Engineer: The target is a bacterial BrnT family toxin: MATWDEAKRRRNIKDHGLDFAGCEAIWDNFTITREDIRHAYGEKRLVTFGILEGDAVVMVHTERRAGPHIISLRKAEKHEARYYFKVAKDYFK
The starting binder is a nanobody: QLQLVESGGGLVQAGGSMRLSCAASRNIRDYIIGWHRQAPGKQRELVAKIWIPLTAYADSVKGRFTISRDNTKNTVYLQMNSLKVEDTAVYYCAAWQTNSTIVYWGQGTQVTVSS

Modelled complex:
């Protein structure tokens, strides 16, 4: 079950037009997850590339006992979408 | 639950064209949508699929068939050109997501290509 800070959810809607509510649907399709090395200490941050609402998206999250804790969610940039679909085509069965 | 309804099938002469439609009961933007066909005595086979910018086609239809979608109408199309008698089959629309085992199927529409 995904969790989030409600203030961050509202900010994300304002800044990116994407709601954290319903973001768990990202895992219904192929995802690419990697560690966000820009954060050297504290709770490990992960970057997940996936599909939401027909768009390639980039989710920053941490893993907690109850499931992913969502920090930000935005549409993928053009080069990020190309990367995602280049990898994803091998899982497009 | 997602419901799919195919339309546009019928009788057509070899060399002709036909366009199939698959209407979905709700938003299909996150789904892979595929056209499959089953000829008498044969196994059902994938003909074309679309997933956002990605498309794929069976070798037997490449260059003749084009899959497309209109997300504003929750509809996927199969444009079939240069039809051959061997394209005769019941055509089914299907929808699925890569990490789900659930596949939604339409009821099928008959395409008959006469010589």
């Amino acid at each position: 079950m995904a969790t989030w800070d409600e203030a961050k959810r509202r900010r994300n809607i304002k800044d990116h037009g994407l709601d954290f509510a319903g973001c768990e649907a990202i895992w219904d399709n192929f995802t690419i997850t990697r560690e966000d090395i820009r954060h050297a200490y504290g709770e490990k941050r992960l970057v997940t590339f996936g599909i939401l609402e027909g768009d390639a998206v980039v989710m920053v999250h941490t893993e907690r006992r109850a499931g992913p804790h969502i920090i930000s969610l935005r549409k993928a940039e053009k080069h990020e979408a190309r990367y995602y679909f280049k990898v994803a085509k091998d899982y497009f069965k | 639950q997602l419901q799919l309804v195919e339309s546009g099938g019928g009788l057509v002469q070899a060399g002709g064209s036909m366009r199939l439609s698959c209407a979905a009961s709700r938003n299909i933007r996150d789904y892979i949508i595929g056209w499959h066909r089953q000829a008498p005595g044969k196994q059902r086979e994938l003909v074309a699929k679309i997933w956002i910018p990605l498309t794929a086609y069976a070798d037997s239809v490449k260059g003749r068939f084009t899959i497309s979608r209109d997300n504003t109408k929750n509809t996927v199309y199969l444009q079939m050109n240069s039809l051959k008698v061997e394209d005769t089959a019941v055509y089914y629309c299907a929808a699925w997501q890569t990490n789900s085992t659930i596949v939604y199927w339409g009821q099928g529409t008959q395409v008959t290509v006469s010589s």
How does it sit, numbering each chain sequentially?

Analyst: All structures and outcomes here come from computation, with no experimental test. The binder's CDR2 residues Trp51, Ile52, Pro53 and Leu54 cover a largely hydrophobic target patch that includes Ile51, Tyr84, Phe85 and Phe92. CDR1 meets the target loop at Glu53 and Gly54, while CDR3 hydrogen-bonds along target residues Trp27 to Phe30.

Engineer: What do the binder mutations Arg29Pro, Ile32Pro, Ile52Leu and Leu54Ile do?

Analyst: The variant ranks far worse. The original residues touch target Glu53, Phe92, Ile51, Phe85 and Lys89, and their replacements give no reliable pose. Prolines may distort CDR1, but the four effects cannot be separated.

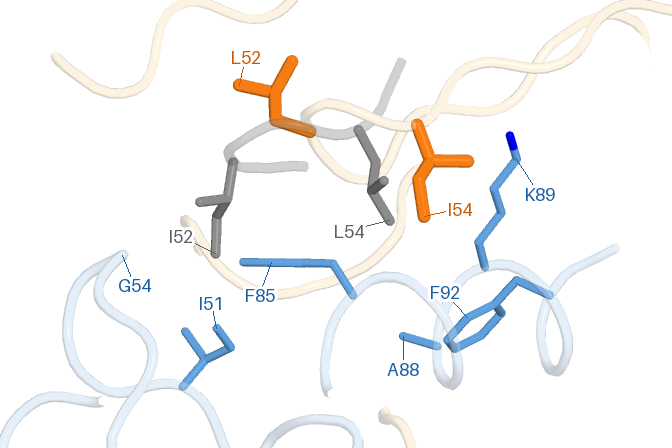
Leu54Ile and Ile52Leu near target Ile51, Phe85 and Phe92, with old side chains gray, new ones orange and target residues blue. These views use one predicted model apiece and draw its polar contacts as dashes; some don't hold up in repeat predictions, and the text doesn't count them.

Engineer: And Leu54Tyr alone?

Analyst: It underperforms badly in silico. Leucine lies against target Phe85, Lys89 and Phe92, whereas with tyrosine the binder's placement is uncertain. The larger, rigid ring may not fit there.

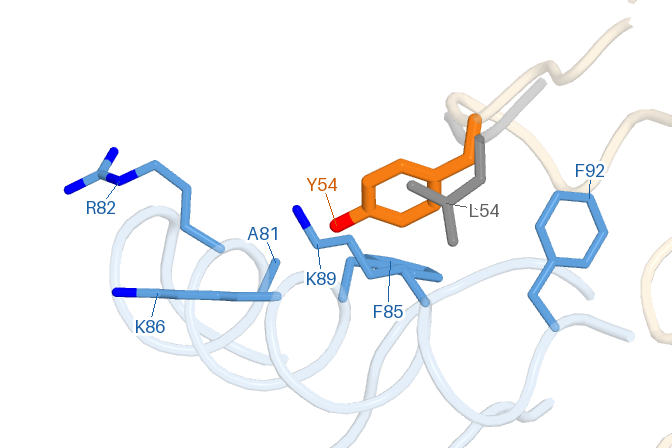
Leu54Tyr overlaid on the earlier pose, near target Phe85, Lys89 and Phe92.

Engineer: What about Asp30Ser?

Analyst: It ranks about the same and is not kept. Serine preserves the hydrogen bonds to target Asn29 and the backbone of Glu53 and Gly54, but gives up packing against Ile51 and Glu53. A small polar group seems sufficient.

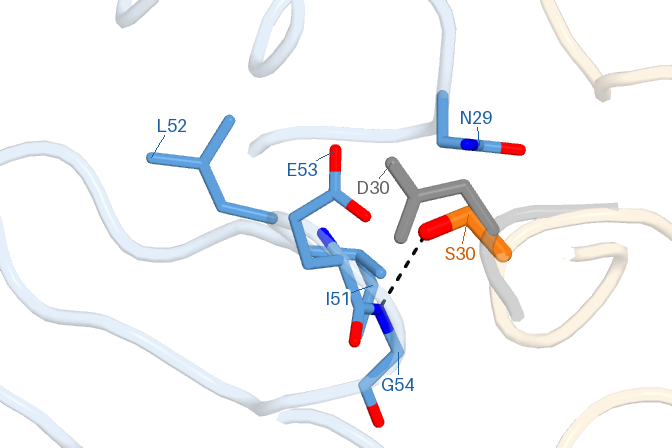
Asp30Ser beside target Asn29, Glu53 and Gly54.

Engineer: How does Arg29His fare?

Analyst: It ranks worse. Contact shifts from target Glu53 to Gly54. A long, positive arginine plausibly suits the acidic Glu53 better than a shorter, mostly neutral histidine does.

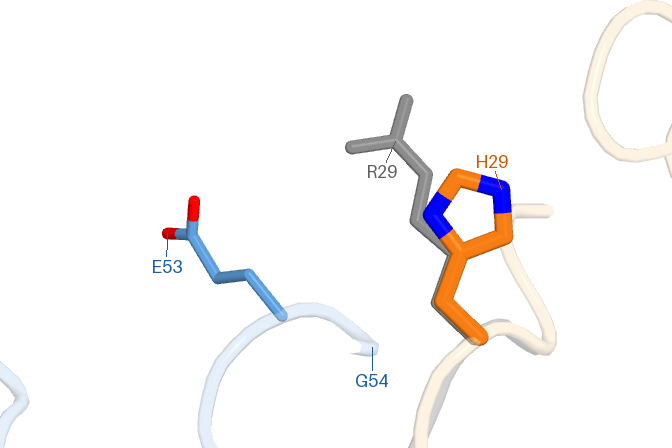
Arg29His beside target Glu53 and Gly54.

Engineer: Lys49Trp with Leu54Arg?

Analyst: The pair is computed to be strongly unfavorable. Binder Lys49 originally rests on target Phe92 and hydrogen-bonds to its backbone, and Leu54 touches the same residue. No dependable pose emerges afterward. Added bulk or a charge on the hydrophobic patch could be responsible.

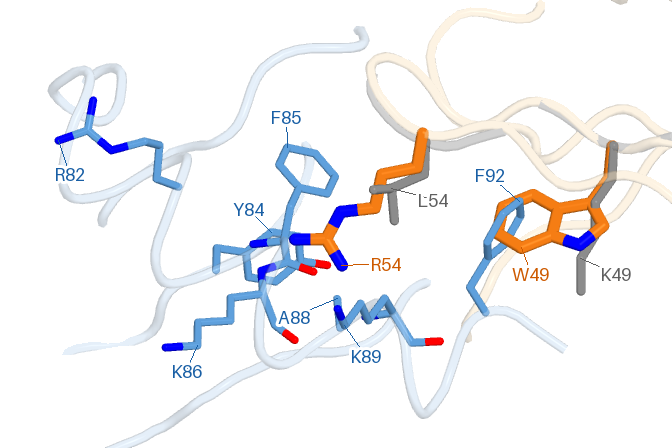
Leu54Arg and Lys49Trp overlaid on the earlier pose, near target Phe85, Lys89 and Phe92.

Engineer: Ile32Val with Thr55Asn?

Analyst: This variant ranks better and becomes the working design. Valine still contacts target Phe92, which binder position 55 only grazes before and after. Elsewhere, binder Thr98 gains a hydrogen bond to target Asn29, and binder Trp51 loses contact with target Ala88. The loops may settle differently, but neither mutation can be credited alone.

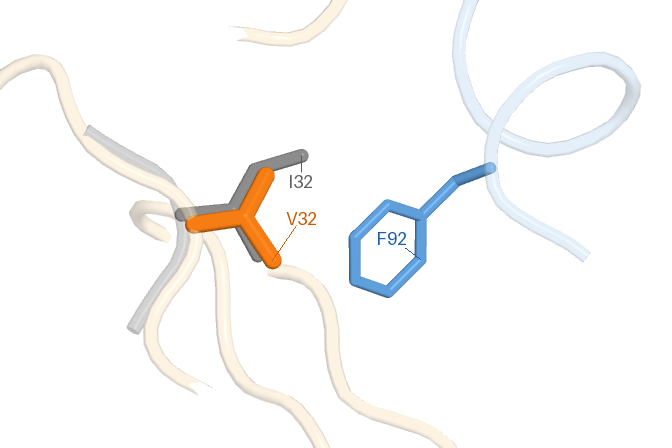
Ile32Val beside target Phe92.

Engineer: What happens with Arg29Lys, Asp30Glu, Ala56Gly and Asn99Gln?

Analyst: The ranking is essentially unchanged, so the working design stays. Binder positions 29 and 30 lose their hydrogen bonds to the target, and position 56 remains peripheral. Binder Gln99 keeps the backbone bond with target Asp28 and adds packing on Phe30, but drops the bonds to Trp27 and Asn29. Gains and losses may offset each other.

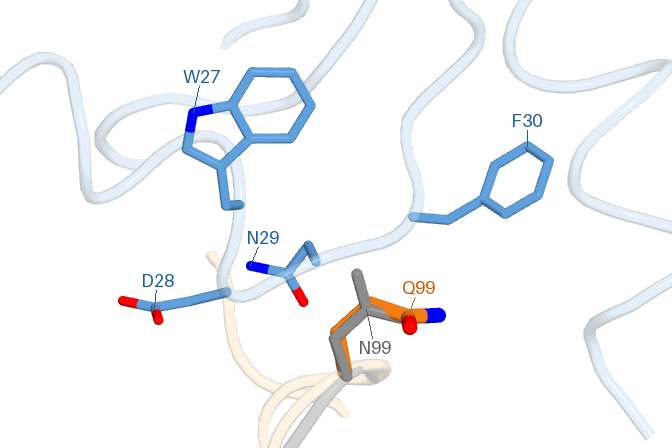
Asn99Gln beside target Trp27, Asp28, Asn29 and Phe30.

Engineer: And Asp30Thr, Trp51Gln, Asn99Val and Ser100Asn?

Analyst: Together they rank far worse. Binder Trp51 spans target Asn29, Ile51, Tyr84, Phi85 and Phe92 in the working design. Losing that broad ring is a plausible cause, as is losing binder Asn99's hydrogen-bonding amide, but there is no trustworthy pose to tell.

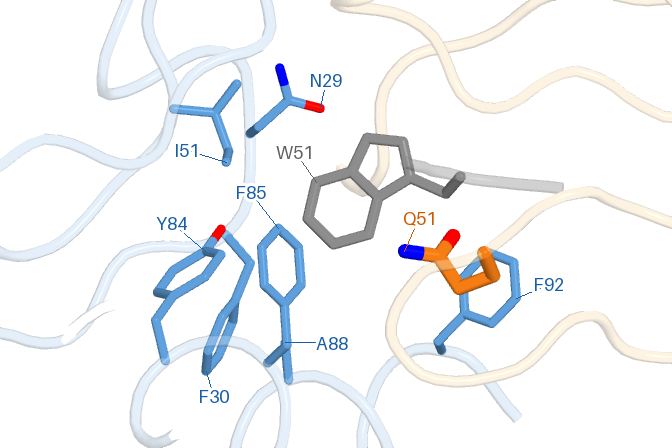
Trp51Gln overlaid on the earlier pose, near target Ile51, Tyr84 and Phe92.

Engineer: How about Arg29Leu, Asp30Phe, Val32Ile and Asn99Val?

Analyst: This set underperforms severely in silico. Binder Arg29, Asp30 and Asn99 all hydrogen-bond to the target's backbone, and the variant cannot be placed reliably. Hydrophobic side chains probably suit these polar sites poorly.

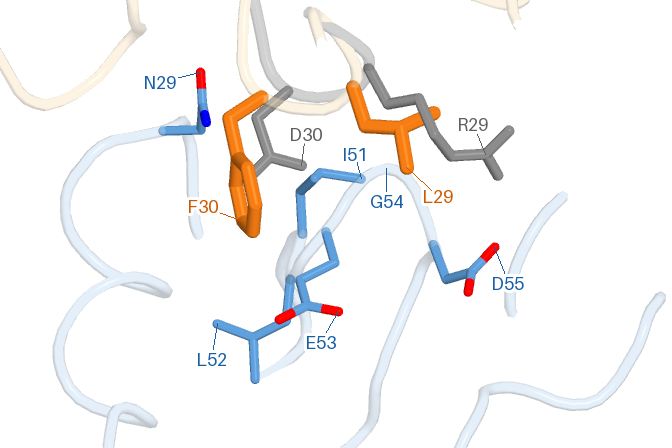
Asp30Phe and Arg29Leu overlaid on the earlier pose, near target Asn29, Glu53 and Gly54.

Engineer: Asp30Ser, Ile52Pro, Pro53Val and Ser100Asp?

Analyst: They are computed to be highly unfavorable. The new contacts are unresolved. Proline may disrupt binder Ile52's packing against target Ile51 and Phe85, and the new aspartate may repel target Asp28, which serine only brushes.

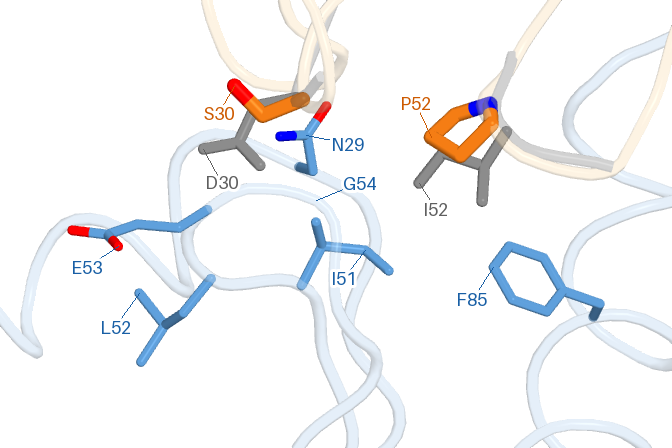
Asp30Ser and Ile52Pro overlaid on the earlier pose, near target Ile51, Glu53 and Phe85.

Engineer: What does Asp30Ser do alone in this working design?

Analyst: It ranks better and is carried forward. Serine keeps the hydrogen bonds to the backbone of target Glu53 and Gly54, while the bond to Asn29 and packing on Glu53 disappear. Removing a negative charge near that glutamate might help. However, the same mutation is neutral without Ile32Val and Thr55Asn, and the contacts do not explain that dependence.

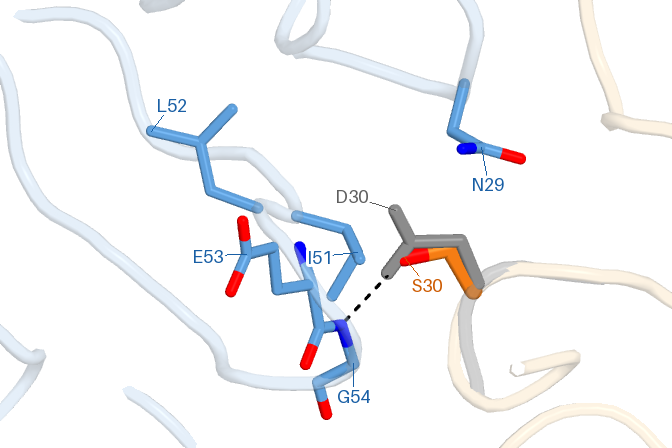
Asp30Ser near target Asn29, Ile51, Glu53 and Gly54.

Engineer: And Trp51Leu?

Analyst: It ranks far worse. Tryptophan's reach from target Asn29 across the aromatic patch gives way to an uncertain pose. This single mutation suggests that hydrophobicity alone is insufficient and that the large, flat ring matters.

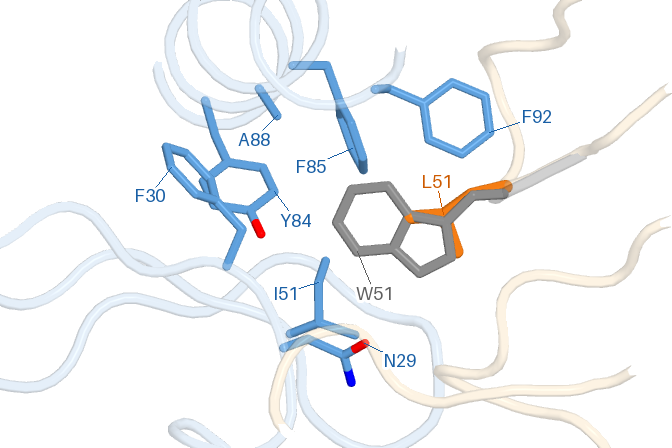
Trp51Leu overlaid on the earlier pose, near target Asn29, Tyr84, Phe85 and Phe92.

Engineer: Ile50Tyr with Ile52Phe?

Analyst: The pair underperforms by a wide margin in silico. Binder position 50 stays at the fringe of target Phe92. At position 52, isoleucine touches target Ile51, Gly54 and Phe85, whereas phenylalanine only skims Phe85. Binder Trp51 also loses target Phe85, though CDR1 gains contacts. The ring at 52 may be too bulky to seat.

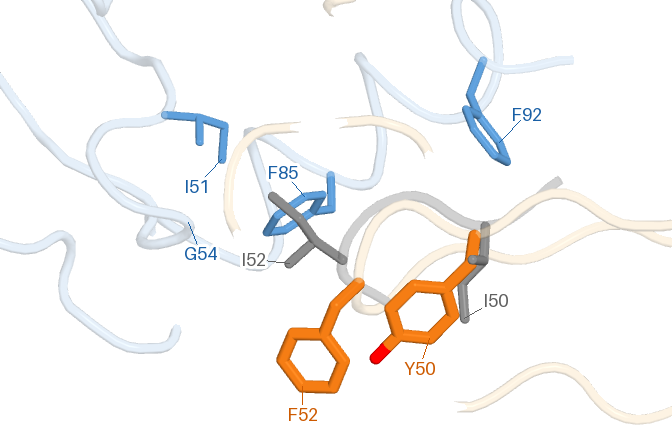
Ile52Phe and Ile50Tyr near target Ile51, Gly54, Phe85 and Phe92.

Engineer: Asn55Met with Asn99Gln?

Analyst: That variant ranks far worse. Binder Met55 hardly reaches target Phe92, like the asparagine before it, and Gln99 again trades hydrogen bonds for contact with target Phe30. Binder Ser30 gains a backbone bond to target Asn29, but Trp51 loses target Phe85 and Ile52 loses target Ile51 and Gly54. Looser CDR2 packing may explain the drop. Asn99Gln also appears in a neutral variant, so it cannot simply take the blame.

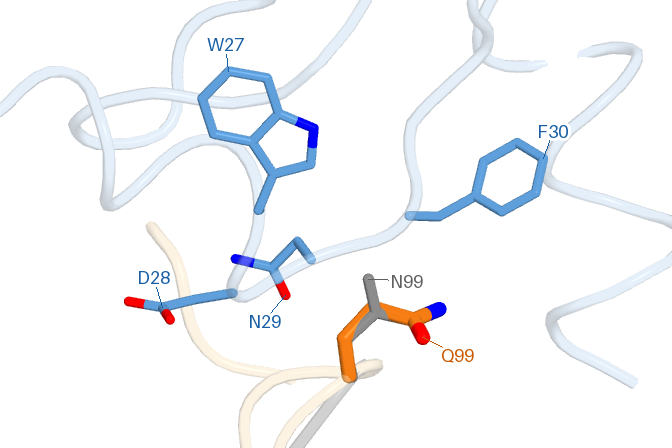
Asn99Gln near target Trp27, Asp28, Asn29 and Phe30.

Engineer: What about Trp51Thr with Gln97Tyr?

Analyst: They are computed to be unfavorable. The binder adopts a different pose, with Thr51 touching target Tyr91 in place of tryptophan's broad patch. Binder position 97 leaves target Asp28 and Asn29 for Thr33, Leu46 and Glu63, hydrogen-bonding to that glutamate. These contacts apparently do not make up for the old ones.

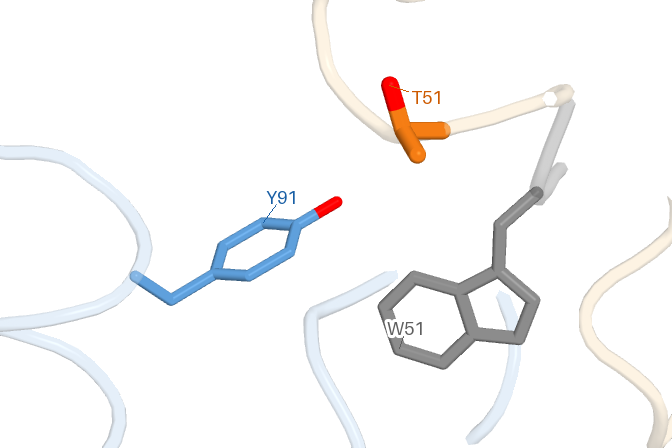
Trp51Thr near target Tyr91, with the old binder overlaid on the new pose.

Engineer: And Ile52Val, Pro53Ile, Thr98Met and Ser100Arg?

Analyst: This variant outperforms the working design in silico and replaces it. Binder Val52 keeps contact with target Ile51 and Phe85, and binder Ile53 stays against Phe85, although Trp51 loses it. Binder Met98 trades a hydrogen bond to target Phe30 for a backbone bond with Asp28, and packs against Asn29, Phe30 and Phe92. Binder Arg100 forms a salt bridge with target Asp28, which serine scarcely reaches. The added packing and charge pairing are plausible contributors, but no mutation is isolated.

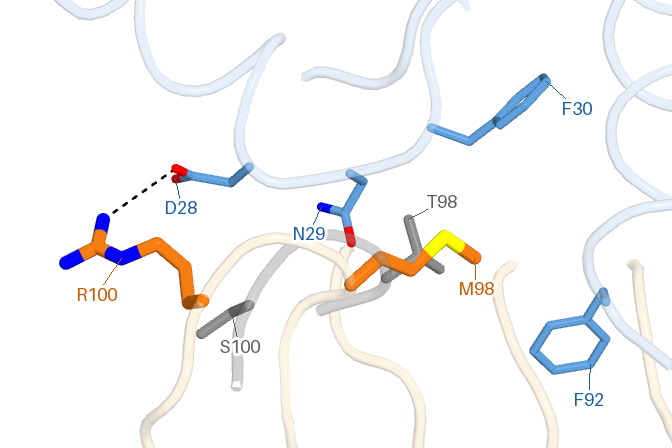
Thr98Met and Ser100Arg near target Asp28, Asn29, Phe30 and Phe92.

Engineer: Which design is best overall?

Analyst: The one carrying Asp30Ser, Ile32Val, Ile52Val, Pro53Ile, Thr55Asn, Thr98Met and Ser100Arg. It ranks far better than the start and has a confidently predicted interface.
Its sequence is: QLQLVESGGGLVQAGGSMRLSCAASRNIRSYVIGWHRQAPGKQRELVAKIWVILNAYADSVKGRFTISRDNTKNTVYLQMNSLKVEDTAVYYCAAWQMNRTIVYWGQGTQVTVSS

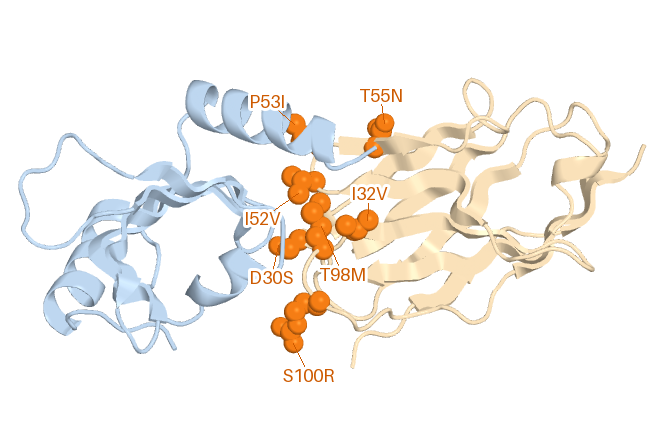
The final complex, with the target pale blue, the binder pale orange and side chains that differ from the start as orange spheres.

Engineer: What does this target want from a binder?

Analyst: The predictions favor a hydrophobic CDR2 over target Ile51, Tyr84, Phe85 and Phe92, with binder Trp51 at its center, a branched aliphatic residue at 52, a nonpolar one at 53 and leucine at 54. In CDR1 they favor Arg29 and a small, polar Ser30 at the target's Glu53 loop, with binder Val32 against target Phe92. In CDR3, the favored combination has Asn99 bonding to the target's backbone, Met98 reaching target Phe30 and Phe92, and Arg100 pairing with target Asp28.

The predictions argue against replacing binder Trp51, or placing tyrosine at 54 or histidine at 29. Less certainly, because these mutations come in groups, they disfavor prolines in CDR1, proline or an aromatic ring at 52, and hydrophobic residues at 29, 30 and 99.